The target is a DUF1659 domain-containing protein from Weissella muntiaci, and the sequence used here may be a single domain of it. Its binding site spans helices and adjoining loops, with a mixture of hydrophobic, polar and charged side chains.

Target: MKIKLTQKQFDVIEAAKKTKVQKTLKNGKHEYVDATQLEAQRALAKFYINNRFGSEILLSEVMAVYEGRAVAEIMEEG

The binder is an antibody Fv, with this starting sequence: VH: QVQLVQSGAEVKKPGASVKVSCKASGYTDTDYNIHWVRQAPGQGLEWIGKIAYGSGKTHFNQKFEDRATLTVDRSTSTVYMELSSLRSEDTAVYYCAKLLENGSDYWGQGTTVTVSS VL: DIQMTQSPSSLSASVGDRVTITCRTSGNVEVFLAWYQQKPGKAPKLLIYNAEDLADAVPSRFSGSGSGTDYTLTISSLQPEDFATYYCQHFHYIPPTFGGGTKVEIK

Computed backbone of the complex, before any changes:
């Protein structure tokens, strides 16, 4: 299955794969680690809710591309 | 202020159609969806479908796809939901809504549609 | 379609009580679950989205948790204005579907 995306939309999905989250250590200090899949999906859903993908793209399509279940077809803007 | 104002109550006979309007105000011309949700008396909520305001692209609950039509008139900032071949089971309050935008939602006041012989 | 099962269907509680409502889904909705409050004669109001994120202007006594198929809404200290019906809703797939509701009554 192919999903048509602009380069900007695709870049948001790829950036979500590299999400880092803050973890609080026992001593109260903080460390940044790679997000779990669920944590990254929450971040991606916030981008979706904030209309970073436009109203025509479905959340299930965004997640299909994120998870590798669909292939992004990059569209030319214009 | 973001506001969705719906048309008034309707009484219809089985087999008729109803067309409910939902006028948006307080919006800039942005890319967003308007959802339609109904609630039968004493029952829960049921999603009918949505329309992208800018493009007019629609998605439907398969249950309604053969009977529901969603359209947009951008000149009046109004979205319409038409439901045809009405049955008594279609008696409900029908809401238009802008859902899950920036951690918020906006709902119309609801339109009561009563289907009786 | 994803079926949404809420528990309990109704409950009575006193002001100040901790109230917990659960929502189970028939399929994995990951974290794409919302909670709504509805008072009689009114449209629903968003409380929680993405399972745990508080909507704008919602009091901090409301919280959400869960992932996959099991989700919880908690009211840490029930207030008189909290009597209402509460609905969960997934928004992962078309169609988004709602739970059957939980009516919360104040004693």
């Amino acid at each position: 299955m192919k999903i048509k995306l602009t380069q900007k939309q695709f870049d948001v999905i790829e950036a979500a794969k590299k999400t880092k989250v803050q973890k609080t250590l026992k001593n109260g200090k903080h460390e940044y680690v790679d997000a779990t899949q669920l944590e990254a999906q929450r971040a991606l859903a916030k981008f979706y809710i904030n209309n970073r993908f436009g109203s025509e793209i479905l959340l299930s399509e965004v997640m299909a591309v994120y998870e590798g279940r669909a292939v992004a077809e990059i569209m030319e803007e214009g | 202020q973001v506001q969705l104002v719906q048309s008034g109550a309707e009484v219809k006979k089985p087999g008729a159609s109803v067309k409910v309007s939902c006028k948006a105000s307080g919006y800039t011309d942005t890319d967003y969806n308007i959802h339609w949700v109904r609630q039968a008396p004493g029952q829960g909520l049921e999603w009918i479908g949505k329309i992208a305001y800018g493009s007019g692209k629609t998605h439907f609950n398969q249950k309604f796809e053969d009977r529901a039509t969603l359209t947009v008139d951008r000149s009046t900032s109004t979205v319409y939901m038409e439901l045809s071949s009405l049955r008594s089971e279609d008696t409900a309050v029908y809401y238009c809504a802008k859902l899950l935008e920036n951690g918020s939602d906006y709902w119309g006041q609801g339109t009561t549609v009563t289907v009786s012989s | 379609d994803i079926q949404m099962t809420q528990s309990p269907s109704s409950l009575s509680a006193s002001v100040g009580d901790r109230v917990t409502i659960t929502c189970r889904t028939s399929g994995n909705v990951e974290v794409f679950l919302a909670w709504y409050q509805q008072k009689p004669g009114k449209a629903p109001k968003l409380l929680i989205y993405n399972a745990e994120d508080l909507a704008d202007a919602v009091p901090s006594r409301f919280s959400g948790s869960g992932s996959g198929t099991d989700y919880t809404l908690t009211i840490s200290s029930l207030q008189p204005e909290d009597f209402a019906t509460y609905y969960c809703q997934h928004f992962h797939y078309i169609p988004p579907t709602f739970g059957g509701g939980t009516k919360v009554e104040i004693k």

Residues are numbered sequentially along each chain, rather than by an antibody convention. All structures and binding outcomes here are computed, not measured. Each step mutates the baseline, the best design so far, and is compared with it.

## Step 1

Predict the consequence of VH Lys57→Arg, VH Asn102→Leu and VL Asp53→Ser for target engagement.

Prediction: Probably weaker engagement, so the baseline stays. Originally, VH Lys57 rests against target Glu56, VH Asn102 grazes target Ile49 and Asn50, and VL Asp53 forms a salt bridge with target Lys46. Serine cannot supply that charge, which may matter, but the variant has no reliable modelled placement to inspect.

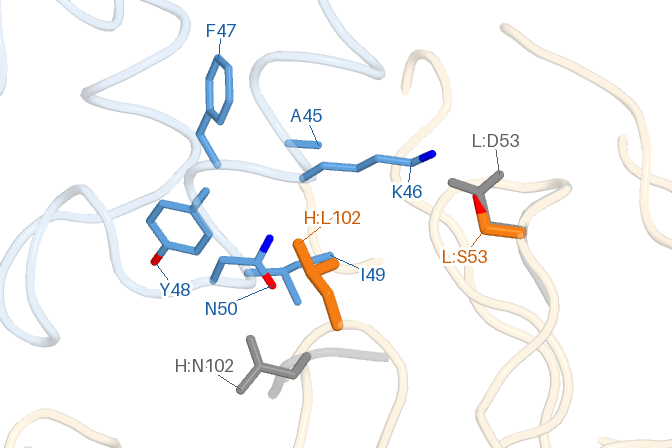
VH Asn102→Leu and VL Asp53→Ser on the baseline's pose near target Lys46, Ile49 and Asn50, with old side chains gray, new ones orange and target residues blue. Here and below, any dashes link polar atoms that lie close in one sampled model; the text follows the consensus of the predictions, so the two can differ.

## Step 2

With VH His59→Ile, VL Glu30→Tyr and VL Val31→Gln, is binding tightened or loosened?

Prediction: Loosened, by the look of it. In the baseline, VH His59 lies against target Leu58 and VL Val31 against target Arg42. VL Glu30 hydrogen-bonds to target Gln41 but sits near the like-charged Glu67. The variant's position is uncertain, so these contacts cannot identify a culprit.

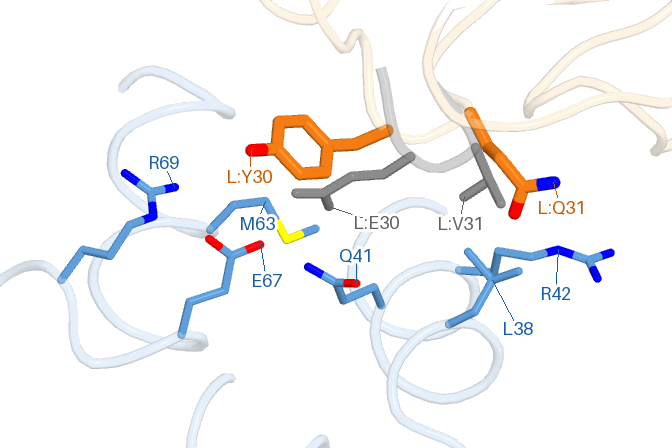
VL Glu30→Tyr and Val31→Gln near target Gln41, Arg42 and Glu67.

## Step 3

Do VH Asp31→Asn, VH Gly103→Ile and VL Tyr49→Ser strengthen the binder's hold?

Prediction: No, binding is expected to weaken, and no dependable complex emerges. Baseline VH Asp31 hydrogen-bonds to target Asn51 and Ser55. VL Tyr49, a framework residue, contacts target Ile49, which VH Gly103 only brushes. Neutralizing the aspartate, crowding the glycine's space or removing the ring could each contribute.

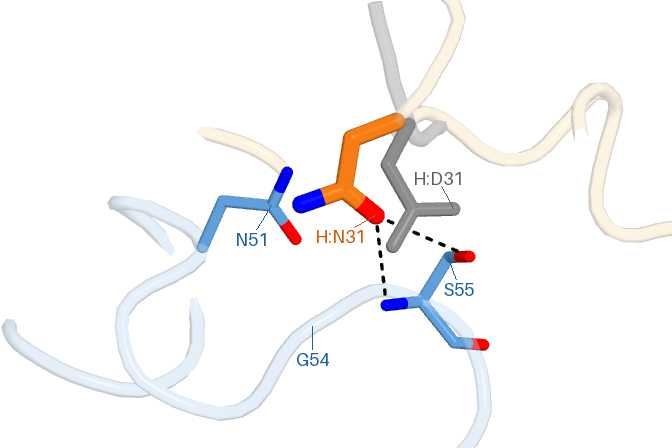
VH Asp31→Asn beside target Asn51, Gly54 and Ser55.

## Step 4

What's the likely effect of VH Asn33→Asp with VH Gly103→Ser?

Prediction: Likely a loss in binding, with the arrangement left unresolved. VH Asn33 hydrogen-bonds to the backbone of target Ser55. If it acts as the donor, aspartate could not replace it. However, this is also a second losing variant that adds a side chain at VH 103, beside target Ile49.

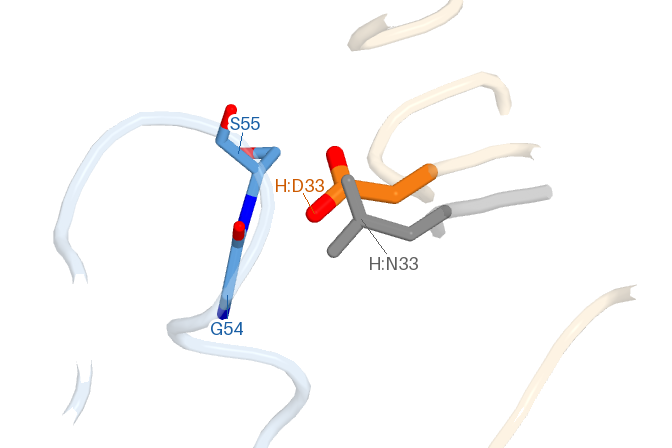
VH Asn33→Asp beside target Gly54 and Ser55.

## Step 5

Predict the consequence of VL Asp53→Glu and VL Ile94→Phe for target engagement.

Prediction: Probably weaker engagement. Glutamate keeps the charge that pairs with target Lys46 but reaches farther, while phenylalanine is bulkier than the isoleucine touching target Leu58. Both sites may be sensitive to shape, although there is no trustworthy structure to confirm it.

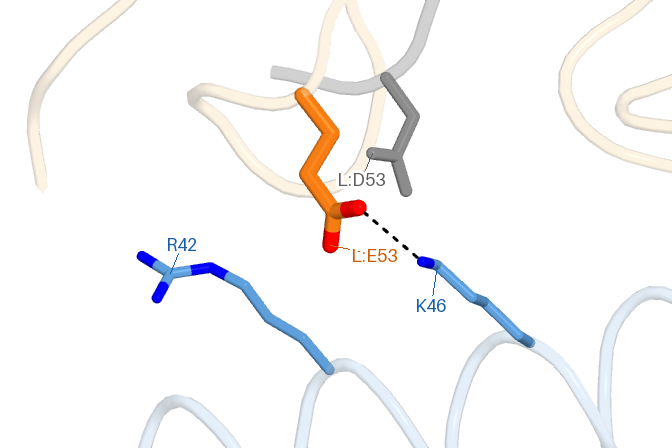
VL Asp53→Glu near target Arg42 and Lys46.

## Step 6

With VL Val31→Glu and VL Phe91→Ala, is binding tightened or loosened?

Prediction: Loosened, it appears, and the Fv finds no convincing position. Glutamate might seem suited to target Arg42, which VL Val31 touches. Alanine, however, removes the ring covering target Leu59, and that lost hydrophobic contact may outweigh any attraction.

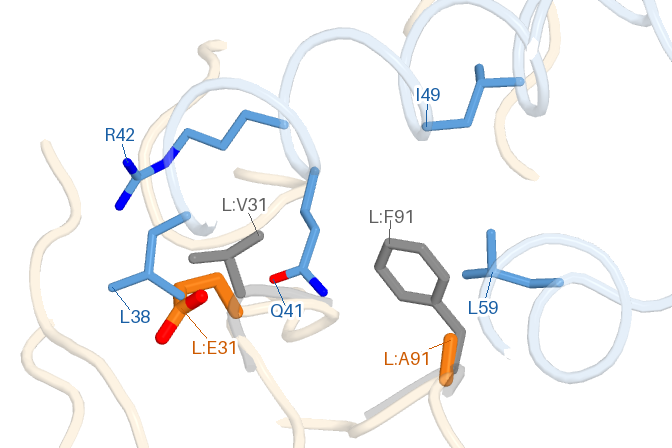
VL Phe91→Ala and Val31→Glu on the baseline's pose near target Leu59 and Arg42.

## Step 7

Do VH Lys57→Leu and VH Leu100→Ile strengthen the binder's hold?

Prediction: No, modelled binding gets weaker. Leucine removes a positive charge next to target Glu56, and isoleucine reshapes a side chain that just reaches target Ile49. The charge is a plausible cause, but the new contacts cannot be established.

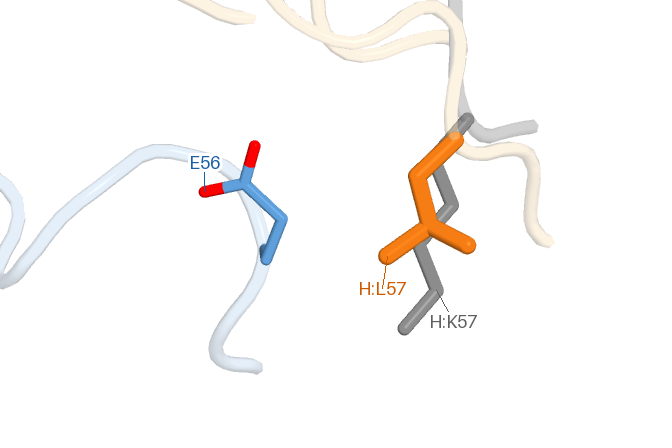
VH Lys57→Leu beside target Glu56.

## Step 8

What's the likely effect of VH Asn102→Gln with VL Phe32→Thr?

Prediction: Likely a loss in binding, without a well-defined complex. VL Phe32 spans target Gln41, Ala45, Leu59 and Met63, a largely hydrophobic patch that small, polar threonine could hardly cover. That looks more consequential than lengthening VH Asn102 at its glancing contact. The starting design remains the baseline.

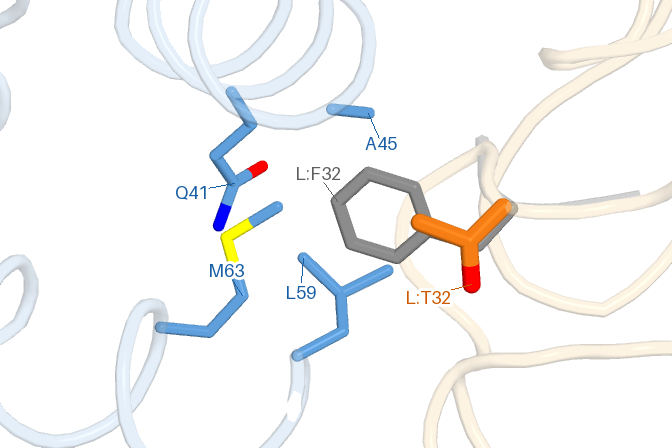
VL Phe32→Thr among target Gln41, Ala45, Leu59 and Met63.

## Step 9

Predict the consequence of VH Asn102→Gln and VL His92→Leu for target engagement.

Prediction: Probably much stronger engagement, and this becomes the baseline. Where VL His92 touched only target Met63, leucine nestles against Leu59, Ser60 and Met63 and makes a backbone-to-backbone hydrogen bond with Ser60. VH Gln102 forms a similar bond with target Ile49. Elsewhere, VH Asp31 adds a hydrogen bond to target Asn51, and VL Tyr93 meets target Ser60.

Leucine plausibly suits this greasy surface and lets the loop sit closer, though the mutations share the credit. Since Gln102 is tolerated here, suspicion in step 8 falls more heavily on Thr32.

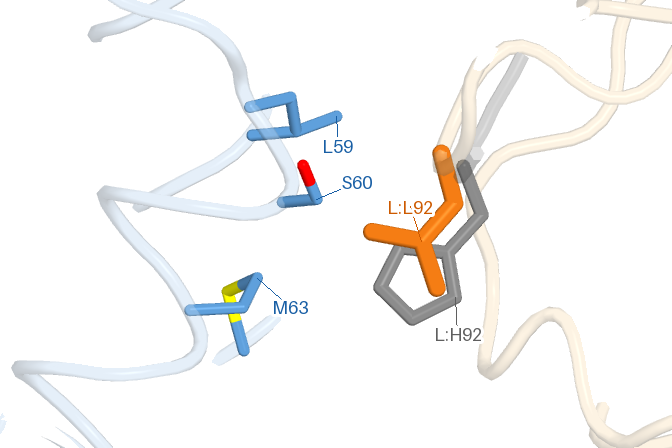
VL His92→Leu against target Leu59, Ser60 and Met63.

## Step 10

With VL Asn50→Gly, VL Phe91→Leu and VL Leu92→His, is binding tightened or loosened?

Prediction: Greatly loosened, by the look of it, so the baseline stands. These mutations remove the side chain touching target Ala45, shrink the one contacting target Ile49 and Leu59, and undo the leucine beside target Met63. The binding mode becomes uncertain, perhaps because so much neighboring packing changes together.

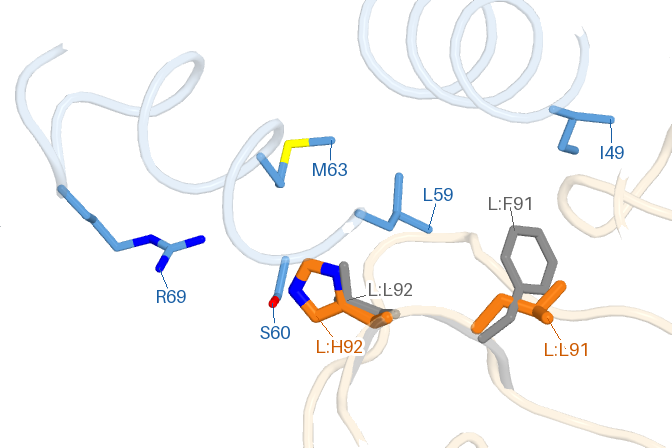
VL Leu92→His and Phe91→Leu near target Ile49, Leu59, Ser60 and Met63.

## Step 11

Do VH Asn33→Ser, VL Tyr49→Asn and VL Phe91→Tyr strengthen the binder's hold?

Prediction: Yes, computed binding strengthens, and all three carry forward. VL Tyr91 keeps target Leu59 and trades Ile49 for Tyr48. VL Asn49 still touches target Ile49, while neighboring VL Asn50 gains a hydrogen bond to the backbone of target Ala45. VH Ser33 packs less against target Ser55 but keeps the bond to its backbone.

Alongside steps 6 and 10, this suggests that VL 91 prefers an aromatic ring, though none of these steps isolates it.

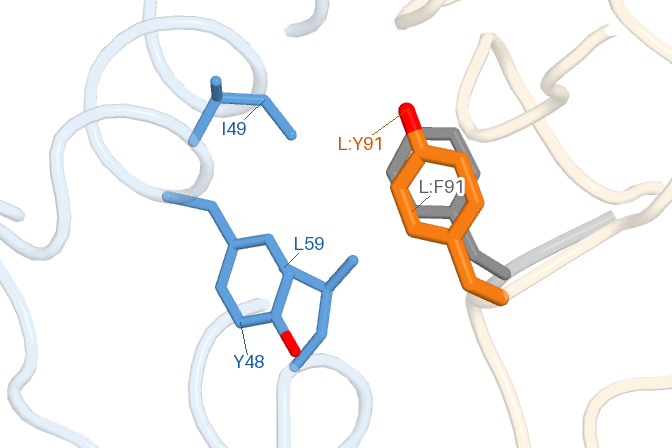
VL Phe91→Tyr near target Tyr48, Ile49 and Leu59.

## Step 12

What's the likely effect of VH Asp31→Lys with VL Asn49→Tyr?

Prediction: Likely a loss in binding, and neither is kept. VH Lys31 retains its backbone's bond to target Asn51 but loses aspartate's other bonds to Asn51 and Ser55 and its contact with Gly54. A short hydrogen-bond acceptor seems to fit this loop better than a long, positive donor. VL Tyr49 still touches target Ile49, but the bond from VL Asn50 to target Ala45 disappears.

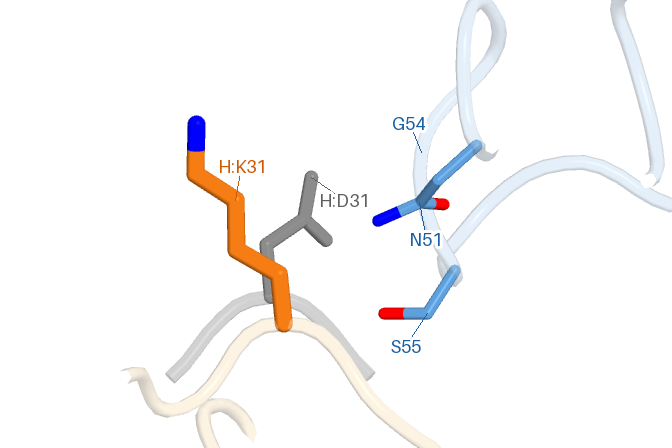
VH Asp31→Lys beside target Asn51, Gly54 and Ser55.

## Step 13

Predict the consequence of VH Glu101→Asp and VL Glu30→Tyr for target engagement.

Prediction: Probably stronger engagement, making this the baseline. VL Tyr30 gives up the hydrogen bond to target Gln41 but removes the like-charge pairing with Glu67. It lies across target Gln41, Met63 and Glu67 and hydrogen-bonds to Arg69. VH 101 only skims target Ile49 before and after, so tyrosine is the likelier contributor.

The gain comes despite lost contacts, including VH Ser33's bond to target Ser55. Tyr30 also appeared in step 2, so its companions or the earlier baseline may explain that loss.

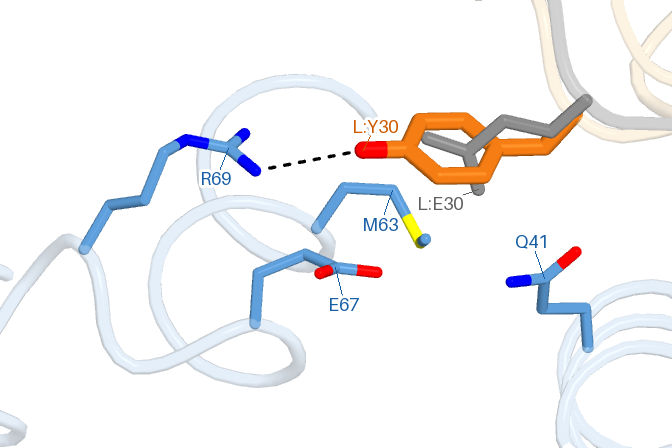
VL Glu30→Tyr among target Gln41, Met63, Glu67 and Arg69.

## Step 14

With VL Val31→Tyr and VL Leu92→His, is binding tightened or loosened?

Prediction: Apparently much loosened, with no credible placement, so the baseline stays. As in step 10, restoring histidine accompanies a large loss, supporting leucine's value against target Leu59, Ser60 and Met63. Tyrosine may also crowd target Arg42, where the smaller VL Val31 fits.

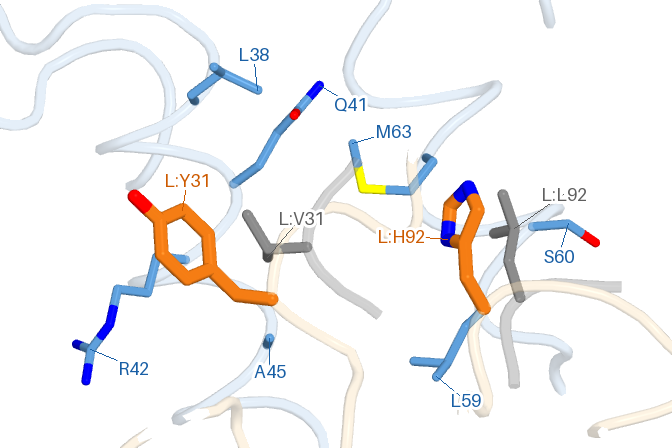
VL Leu92→His and Val31→Tyr near target Arg42, Leu59, Ser60 and Met63.

## Step 15

Do VH Gln102→Ser and VL Glu52→Arg strengthen the binder's hold?

Prediction: No, modelled binding stays roughly where it was, and the baseline is retained. VH Ser102 preserves the backbone bond to target Ile49, so that bond does not require glutamine. VL Arg52 still touches target Arg42 but replaces a salt bridge with neighboring positive charges. Either that bridge contributes little, or something compensates, perhaps a new hydrogen bond from VL Tyr30 to target Glu67.

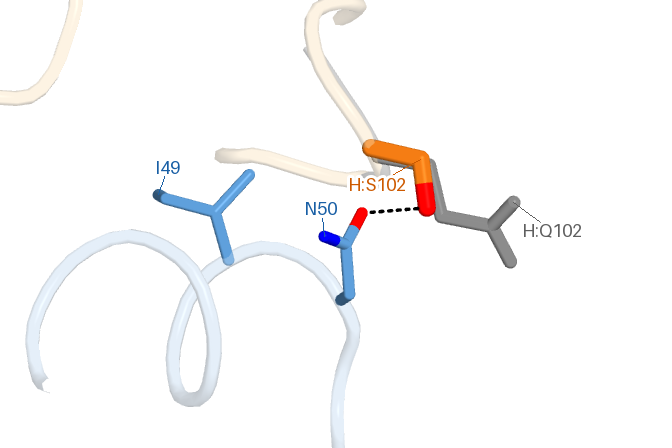
VH Gln102→Ser beside target Ile49 and Asn50.

## The resulting design

The best design comes from step 13. It carries VH Asn33→Ser, Glu101→Asp and Asn102→Gln, plus VL Glu30→Tyr, Tyr49→Asn, Phe91→Tyr and His92→Leu. It is predicted to bind far better than the start, with a confidently modelled interface.

Final sequence: VH: QVQLVQSGAEVKKPGASVKVSCKASGYTDTDYSIHWVRQAPGQGLEWIGKIAYGSGKTHFNQKFEDRATLTVDRSTSTVYMELSSLRSEDTAVYYCAKLLDQGSDYWGQGTTVTVSS VL: DIQMTQSPSSLSASVGDRVTITCRTSGNVYVFLAWYQQKPGKAPKLLINNAEDLADAVPSRFSGSGSGTDYTLTISSLQPEDFATYYCQHYLYIPPTFGGGTKVEIK

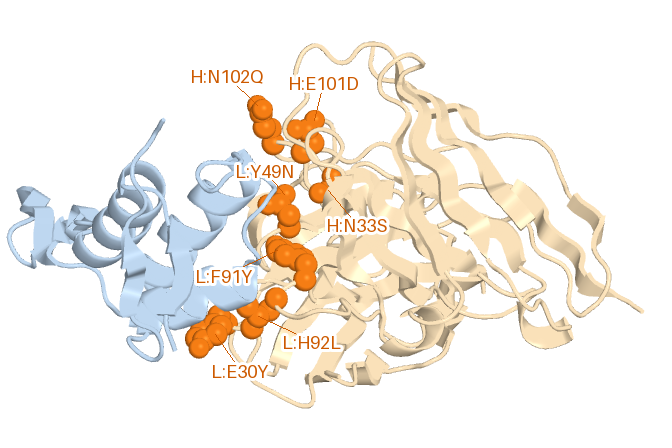
The whole final complex, with the target pale blue, the binder pale orange and side chains that differ from the start as orange spheres.

## What this target wants

The predictions favor broad hydrophobic coverage around target Leu59 and Met63, supplied by leucine at VL 92 and aromatic rings at VL 32 and 91. At the edge, they favor tyrosine over glutamate at VL 30, beside target Glu67 and Arg69.

The favored polar anchors are a short acidic side chain at VH 31 for target Asn51 and Ser55, and aspartate at VL 53 for target Lys46. Backbone bonds from VL 92 and VH 102 complete the fit, with either glutamine or serine serving at VH 102. The salt bridge from VL 52 to target Arg42 appears more negotiable.

The predictions argue against histidine at VL 92, loss of the rings at VL 32 or 91, and lysine at VH 31. More tentatively, they favor keeping VL Val31, VH Lys57 and VH Gly103. Because every step combines mutations, these preferences remain inferences.